User: The target is a TrkA-C domain-containing protein from Thermoanaerobacterium. The binder is an antibody Fv with a heavy chain (HC) and a light chain (LC).
Target: MANVDESDDVAKILFEMPVAVGSFVDGKKLKDIEWPHSCLVVGIKRGGKEIIPKGNTKILAGDYIVLLGNEKDVVDIKNNIRKMTEI
Starting design: VH: QVQLQESGPGLVKPSETLSLTCTVSGGSMSNHFWTWIRQPPGKGLEWIGYIFSQGYTNYNPSLKSRVTISVDTSKSQFSLKLSSVTAADTAVYYCATRSYDVKDDDNLFEVWGHGTTVTVSS VL: DIQMTQSPSSVSASVGDRVTITCRASQGIDETLAWYQQKPGKAPKLLIYAADDLASGVPSRFSGSGSGTDFTLTISSLQPEDFATYYCQQMELTSQTFGQGTKVEIK

The predicted pose of the binder on its target:
Amino acid sequence: MANVDESDDVAKILFEMPVAVGSFVDGKKLKDIEWPHSCLVVGIKRGGKEIIPKGNTKILAGDYIVLLGNEKDVVDIKNNIRKMTEI
Amino acid sequence: QVQLQESGPGLVKPSETLSLTCTVSGGSMSNHFWTWIRQPPGKGLEWIGYIFSQGYTNYNPSLKSRVTISVDTSKSQFSLKLSSVTAADTAVYYCATRSYDVKDDDNLFEVWGHGTTVTVSS
Amino acid sequence: DIQMTQSPSSVSASVGDRVTITCRASQGIDETLAWYQQKPGKAPKLLIYAADDLASGVPSRFSGSGSGTDFTLTISSLQPEDFATYYCQQMELTSQTFGQGTKVEIK
Repeated sequence: MANVDESDDVAKILFEMPVAVGSFVDGKKLKDIEWPHSCLVVGIKRGGKEIIPKGNTKILAGDYIVLLGNEKDVVDIKNNIRKMTEI
Repeated sequence: QVQLQESGPGLVKPSETLSLTCTVSGGSMSNHFWTWIRQPPGKGLEWIGYIFSQGYTNYNPSLKSRVTISVDTSKSQFSLKLSSVTAADTAVYYCATRSYDVKDDDNLFEVWGHGTTVTVSS
Repeated sequence: DIQMTQSPSSVSASVGDRVTITCRASQGIDETLAWYQQKPGKAPKLLIYAADDLASGVPSRFSGSGSGTDFTLTISSLQPEDFATYYCQQMELTSQTFGQGTKVEIK
């Protein structure tokens, strides 16, 4: 349900969020997390490599979640994601 | 159902830029990995790279200094530019796509274009 | 980069034979592996995804197995239309590498 606007005229930004040990998302599958409507997980960086995300992909501590979102919403997106990825 | 068709010049001179377009019909460009793959004559498949949405690209490390993939959603197209070509870049070029939904276990939706032959020759 | 190594590079077989093709990844890729069939002059066609799931419309004589680094495509009873080159592709990492291909020839 949470999809990025597909219009060419909407400015989009790519950013990464680190996953802390013991955070809410640590050990959870992408499909089981309630992502902000205005962003999309497009990658998981782990150990110097990048994983193509799918619903069954588990997030692990030490990962960086690669997100694509509308530039106008980035502060709100980051705040919501931090609640899930930090202690 | 999404359908893909490659287009562009079949002959490119060495040191110039190869430029191809893939036209997407029968579906939305949202949430897809828009991909280029090539196959030199008599050889196997080589992944070139993809673009997800307008801004997230990943390229084959051996080609990345020469490759740009871009999307024009208003035209339902995505493109490949490969600079400084040599005879080694002669190949059949395919566009392809896979859909992505964070709720789907495997995100399977694989569609290929028909391929277009590009020859690099003076 | 993950290297994908297929074997054998070619096989000659008769209609009705069981054909087995292997693909080895240089690193673990869980089950995130696809198999493709390619006939001359045509785009590749998806046969198997997620190591062992048949794509829509693919005959049940095709099967896949494996996890981690070692994967197998099996054609249980080779048919004349199975003459083609077969490729594996890892899809776990963004650099979606292919194996070098295996050519299946009908005697």
How does the starting design sit?

Advisor: Structures and effects alike are computed, the effects from interface scores; nothing here is measured by experiment. Numbering runs sequentially along each chain. In the model, HC F52 and Y56 in CDR-H2 cover a greasy patch on the target that includes L14, L40, V42 and V66, and Y56 also hydrogen-bonds target E50. In CDR-H3, HC Y100 packs on target L40 and P53 and hydrogen-bonds the backbone of V41, while D105 forms a salt bridge with K31. On the light chain, CDR-L3 runs along target E50 and I52 through backbone hydrogen bonds from T94 and E92, and E92 also pairs with K54.

User: Trial 1 is HC N31->R/HC Y56->N/LC L93->M, touching CDR-H1, CDR-H2 and CDR-L3. What happens?

Advisor: It is disfavored by the calculation, so the template stays. HC Y56 packs on target L14, V42 and V66; N56 keeps the hydrogen bond to E50 and adds one to the backbone of V42, but loses V66. HC R31 gains a salt bridge with target E6, and LC M93 still packs on K49 and I51. Perhaps small, polar asparagine covers the greasy patch less well than tyrosine, though the three mutations are not separated.

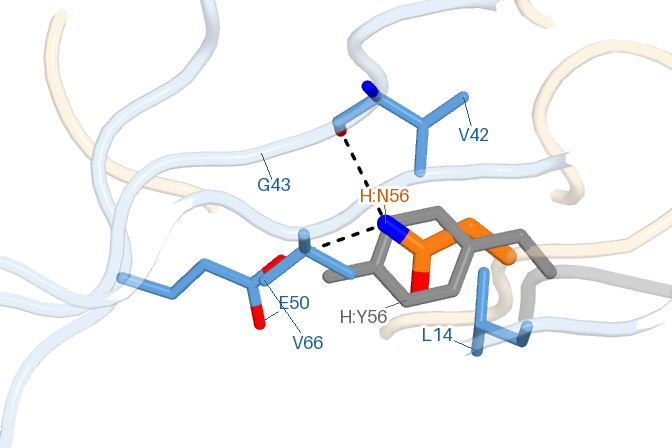
With the old side chain in gray, the new one in orange and the target in blue, HC Y56->N is shown beside target L14, V42, E50 and V66. These views use one predicted model apiece and draw its polar contacts as dashes; only those that persist from model to model count as bonds in the text.

User: Trial 2 is HC Y100->Q/HC D104->N, both in CDR-H3. How does it compare?

Advisor: Predicted affinity falls, and the template is unchanged. HC Y100 gives up target L40 and its bond to the backbone of V41; Q100 instead packs on P53 and hydrogen-bonds that residue's backbone. HC D104 has a backbone-to-backbone hydrogen bond with target G55, which N104 lacks. Glutamine probably misses the broad ring that tyrosine lays on L40, but either mutation could carry the loss.

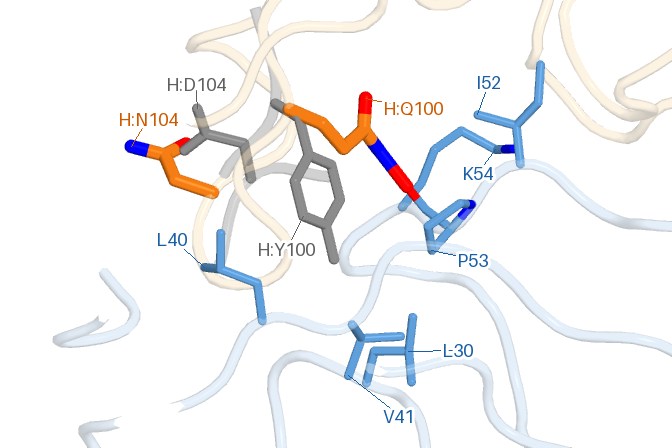
HC Y100->Q and D104->N are shown with target L40, V41, I52 and P53.

User: Trial 3 pairs HC N107->F in CDR-H3 with LC Q96->Y in CDR-L3. What does the score say?

Advisor: It is far inferior by the score, so the template holds. HC N107 only grazes target P53 and K54, whereas F107 packs on K54. LC Y96 packs on target I52 just as Q96 does, yet neighboring E92 loses its backbone hydrogen bond with I52. Two larger rings may disturb a close fit; which one matters more is unresolved.

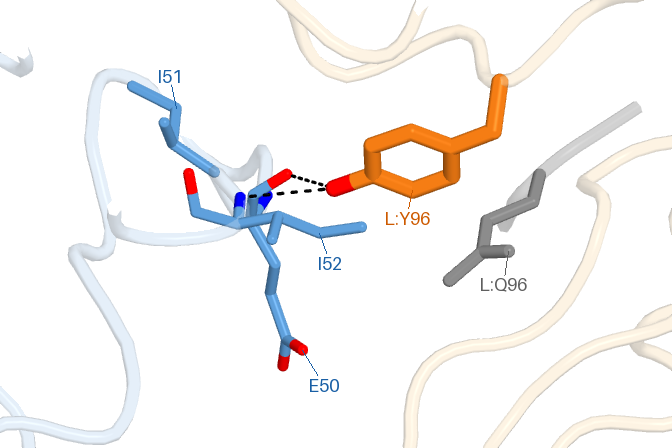
LC Q96->Y is shown with target E50, I51 and I52.

User: Trial 4 is HC Q54->S in CDR-H2 with LC T32->S in CDR-L1. Does it change anything?

Advisor: Hardly: the calculation ranks it level with the template, which is kept. HC Q54 hydrogen-bonds target D8 and the backbone of S7, and S54 loses both. LC S32 stays at the edge of K54, as T32 does. LC E92 also drops its salt bridge with K54, while the backbone of LC M91 gains a hydrogen bond there. The contacts do not fully explain why the losses cost so little.

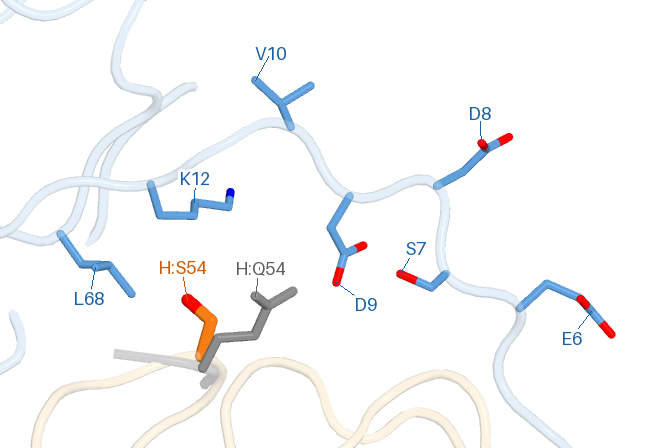
HC Q54->S is shown with target S7, D8 and K12.

User: Trial 5 is HC V102->Q/HC K103->Y, neighbors in CDR-H3. Where does it land?

Advisor: It is favored by the calculation, and both mutations enter the template. HC V102 packs on target L30 and W35; Q102 keeps W35, reaches L40 and hydrogen-bonds the backbone of V41. HC K103 makes only slight contact with M1 and K31, but Y103 packs on K31 and W35 and hydrogen-bonds the W35 backbone. An aromatic ring plausibly suits W35 better than a lysine does, though the pair is tested only together.

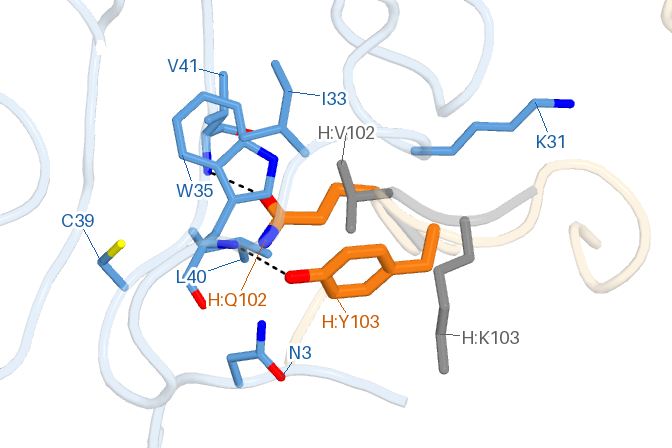
HC V102->Q and K103->Y are shown with target K31, W35, L40 and V41.

User: Trial 6 is HC G55->I in CDR-H2 with LC T94->V in CDR-L3. What is the result?

Advisor: Predicted affinity rises, and the template now carries I55 and V94 as well. HC G55 has no lasting target contact, while I55 packs on target L14. LC V94 keeps everything T94 has: the backbone hydrogen bond with E50 and the packing on E50 and I52. The new greasy contact at L14 is a likely contributor, but V94's share is unknown.

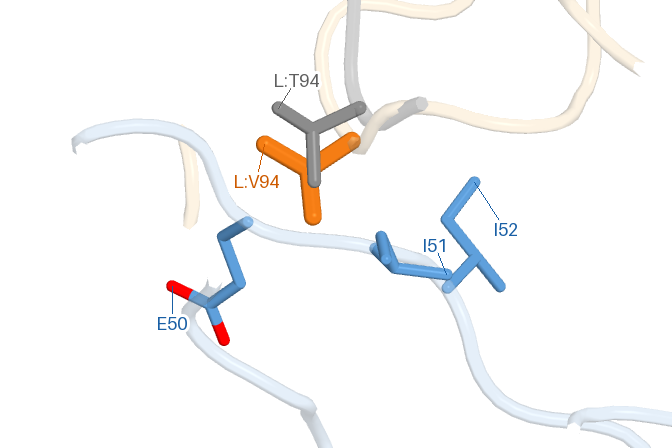
LC T94->V is shown with target E50, I51 and I52.

User: Trial 7 is HC F33->N/HC D104->H/LC L93->Q, in CDR-H1, CDR-H3 and CDR-L3. Is it tolerated?

Advisor: No, it is inferior by the score and the template stands. LC Q93 keeps target K49 but loses I51, and HC N33 loses F33's faint touch on I52. HC H104 retains the backbone bond with G55. Elsewhere, the salt bridge between LC E92 and target K54 disappears. Polar glutamine presumably suits I51 less than leucine does, though the three mutations are not tested apart.

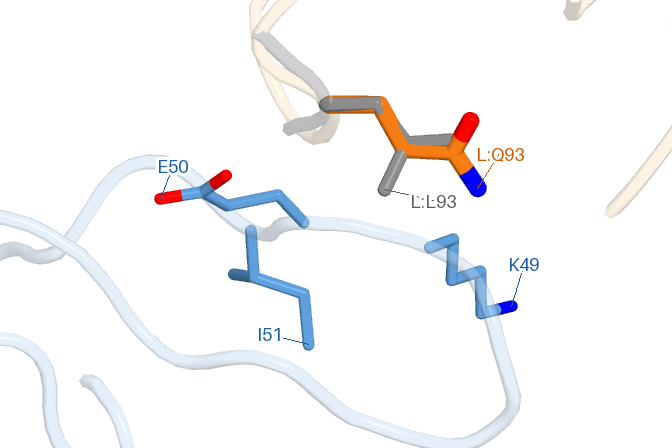
LC L93->Q is shown with target K49, E50 and I51.

User: Trial 8 is HC F33->V in CDR-H1 with HC F52->Y in CDR-H2. How does it fare?

Advisor: The calculation disfavors it, leaving the template as it is. HC F52 packs on target L40, V42 and L68; Y52 loses L68. HC V33 makes no lasting contact, and Y100 loses both its packing on V41 and its hydrogen bond to that backbone. Tyrosine's added hydroxyl may suit this greasy patch poorly, but V33 could share the blame.

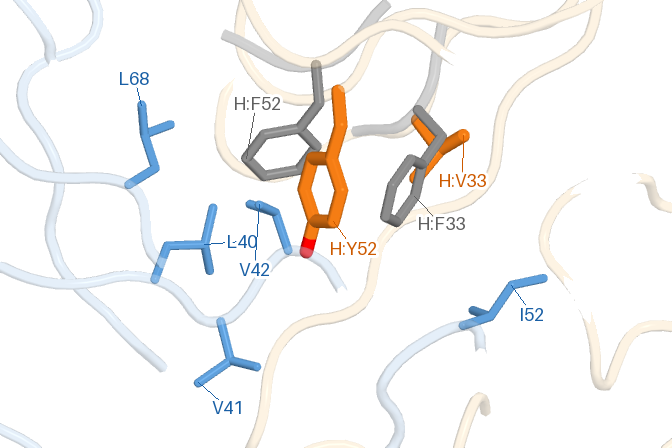
HC F52->Y and F33->V are shown with target L40, V42, I52 and L68.

User: Trial 9 is HC L108->A/HC F109->L at the end of CDR-H3, plus LC M91->D in CDR-L3. What follows?

Advisor: It is superior by the score, so all three mutations join the template. LC M91 only brushes target I52, whereas D91 packs on K54 and forms a salt bridge with it. That replaces the one LC E92 loses. HC positions 108 and 109 do not touch the target before or after. Aspartate's negative charge suits K54, but an indirect effect of the heavy-chain mutations cannot be excluded.

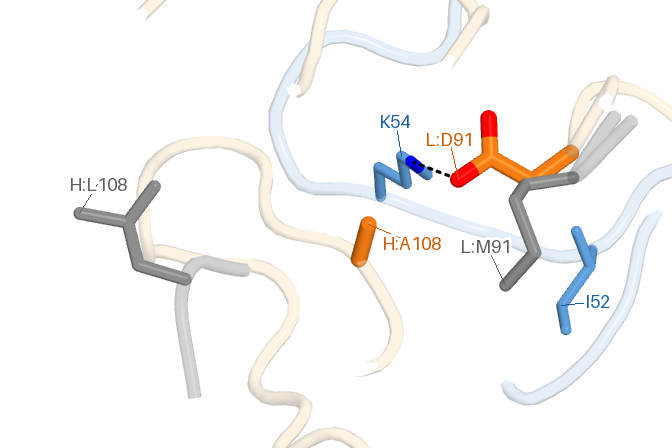
LC M91->D and HC L108->A are shown with target I52 and K54.

User: Trial 10 is HC F33->V in CDR-H1 with HC R98->M in CDR-H3. Does it help?

Advisor: Predicted affinity falls, and the template remains. HC F33 now packs on target I52 and P53, and V33 loses both. HC R98 hydrogen-bonds the P53 backbone and packs on K54; M98 leaves only faint contact. Methionine's side chain cannot replace arginine's hydrogen bond, a plausible cause, although the smaller V33 may weigh too.

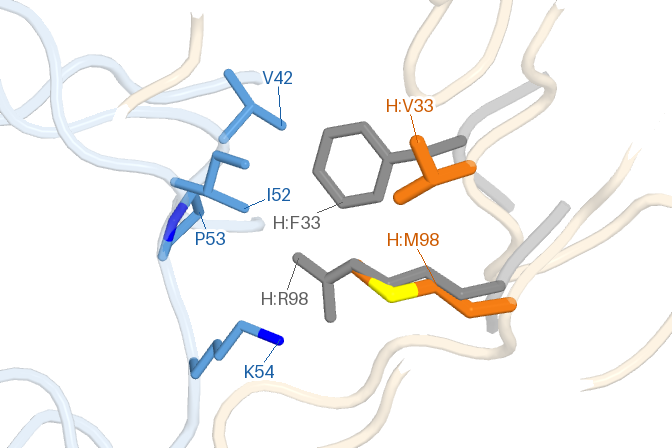
HC R98->M and F33->V are shown with target I52, P53 and K54.

User: Trial 11 is HC S30->I in CDR-H1 with HC D101->M in CDR-H3. What does the calculation make of it?

Advisor: It sees practically no difference, so the template is retained. HC S30 packs on target E6, and I30 does not. HC D101 packs on M1, while M101 barely reaches L40; Y103 also loses K31. The contacts do not show what offsets these losses.

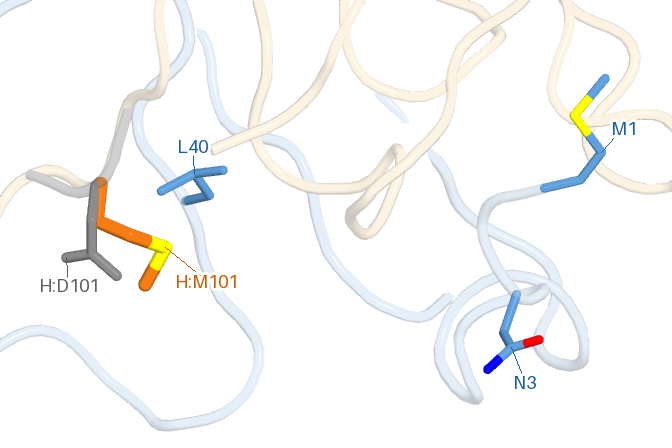
HC D101->M is shown with target M1, N3 and L40.

User: Trial 12 is HC Y100->G/HC N107->F in CDR-H3, with LC Q96->I in CDR-L3. How does it score?

Advisor: It is strongly disfavored, and the template is untouched. HC Y100 packs on target L40, V41, P53 and K54 and hydrogen-bonds the V41 backbone; G100 keeps none of this. HC F107 loses the backbone hydrogen bond N107 makes to K54, while LC I96 grazes I52 as Q96 does. Glycine has no side chain to fill the space, a likely part of the loss, though the shares are not isolated.

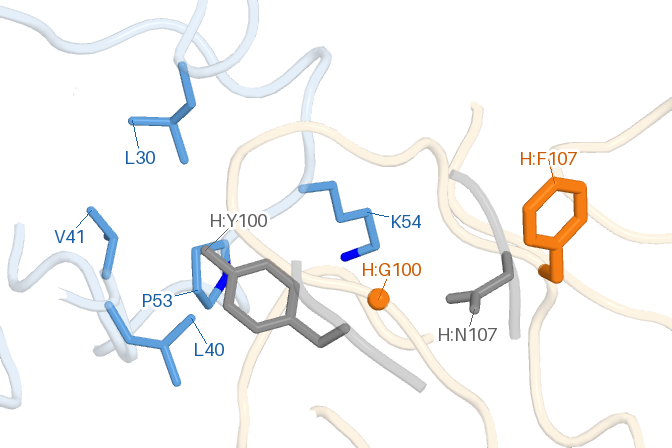
HC Y100->G and N107->F are shown with target L40, V41, P53 and K54.

User: Trial 13 is HC Y103->D/HC D106->R, both in CDR-H3. What is the verdict?

Advisor: It is inferior by the score; the template does not change. HC Y103 packs on target M1, K31 and W35 and bonds the W35 backbone, but D103 has only faint contacts. HC D106 packs on K54 and N56 and hydrogen-bonds N56, all lost with R106. New hydrogen bonds from HC D105 to G55 and N56 do not make up for it. Aspartate's charge might suit K31, but it probably cannot replace tyrosine's broad packing.

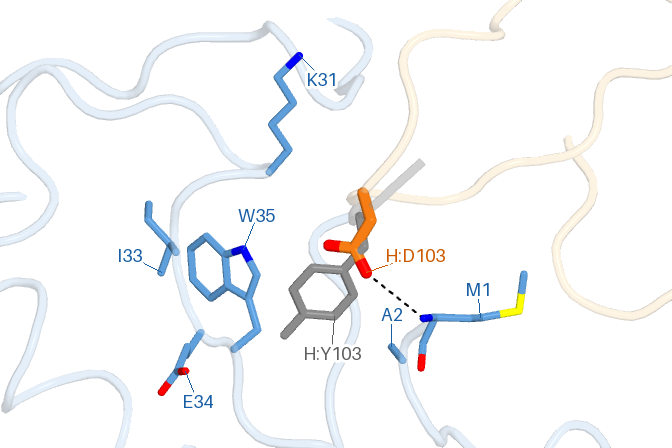
HC Y103->D is shown with target M1, K31 and W35.

User: Trial 14 is HC Y100->T in CDR-H3 with LC L93->F in CDR-L3. Any gain?

Advisor: None; predicted affinity falls and the template stays. HC T100 makes no lasting target contact, while LC F93 still packs on K49 and I51. HC R98 loses its bond to the P53 backbone and sits near like-charged K54. Threonine is probably too small to do tyrosine's work, though F93 is not cleared.

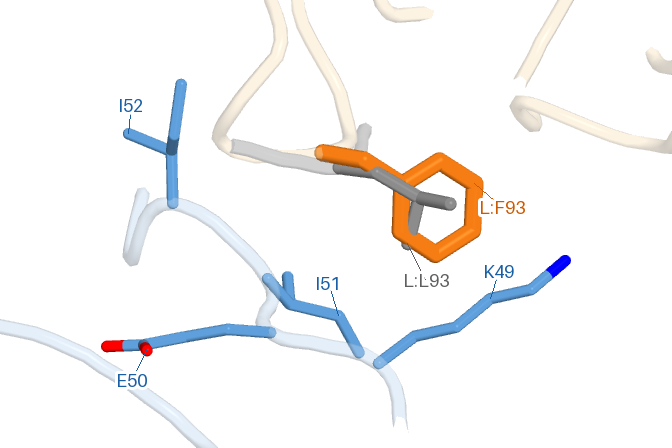
LC L93->F is shown with target K49, E50, I51 and I52.

User: Trial 15 is HC R98->L/HC Y100->G, both in CDR-H3. How does it rank?

Advisor: Below the template, which is kept. HC L98 only skims target K54 and loses R98's bond to the P53 backbone, and G100 loses every contact of Y100. Packing by HC F52 on L68 and Q102 on L30 goes too. Removing two anchoring side chains together plausibly loosens the loop, but their shares are unknown.

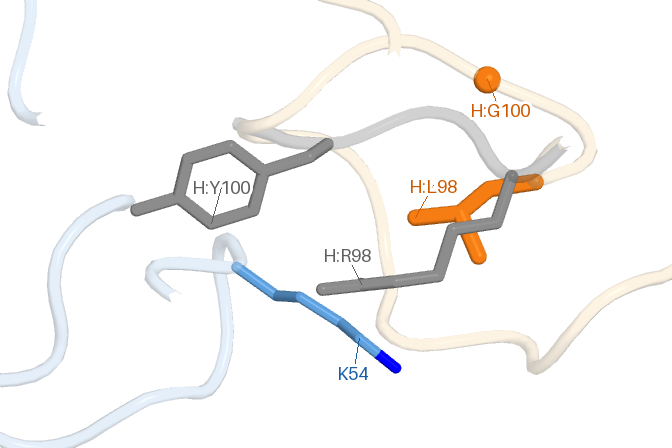
HC Y100->G and R98->L are shown near target K54, with the old binder laid onto the new pose.

User: Which design is best overall?

Advisor: The template from trial 9 is, and it is far superior to the start by the score. It carries HC G55->I/V102->Q/K103->Y/L108->A/F109->L and LC M91->D/T94->V.
Final design: VH: QVQLQESGPGLVKPSETLSLTCTVSGGSMSNHFWTWIRQPPGKGLEWIGYIFSQIYTNYNPSLKSRVTISVDTSKSQFSLKLSSVTAADTAVYYCATRSYDQYDDDNALEVWGHGTTVTVSS VL: DIQMTQSPSSVSASVGDRVTITCRASQGIDETLAWYQQKPGKAPKLLIYAADDLASGVPSRFSGSGSGTDFTLTISSLQPEDFATYYCQQDELVSQTFGQGTKVEIK

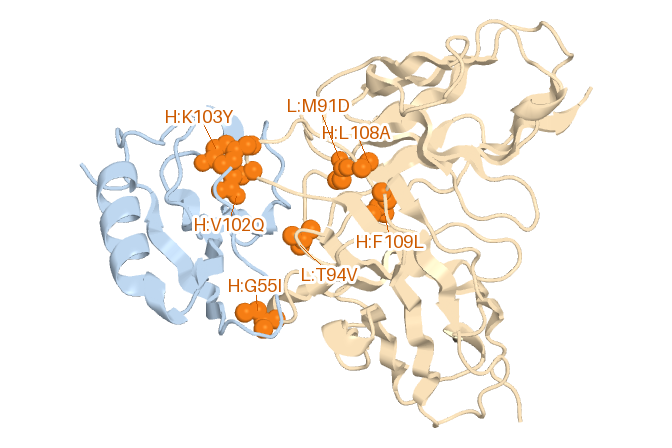
The whole final complex has the target in pale blue, the binder in pale orange and the changed side chains as orange spheres.

User: So what does this target want from a binder?

Advisor: The predictions favor greasy and aromatic side chains over the patch formed by target L14, L40, V42, V66 and L68: HC F52, I55 and Y56. They favor tyrosine at HC 100, where glutamine, threonine and glycine all appear in disfavored trials, and the pair Q102/Y103 around L40, V41 and W35. HC R98 seems worth keeping for its bond to the P53 backbone, since methionine and leucine both come with losses. Acidic side chains suit the target's lysines, as with HC D105 at K31 and LC D91 at K54. On the light chain, E92 and V94 hold the I52 and E50 backbone with their own.

Keeping HC F33 and LC L93 looks prudent, though their replacements were always tested in company. The same doubt covers phenylalanine at HC 107, best avoided because both trials containing it score far worse, each alongside a change at LC 96. HC S30, Q54 and D101 appear more tolerant, at least to the replacements tried.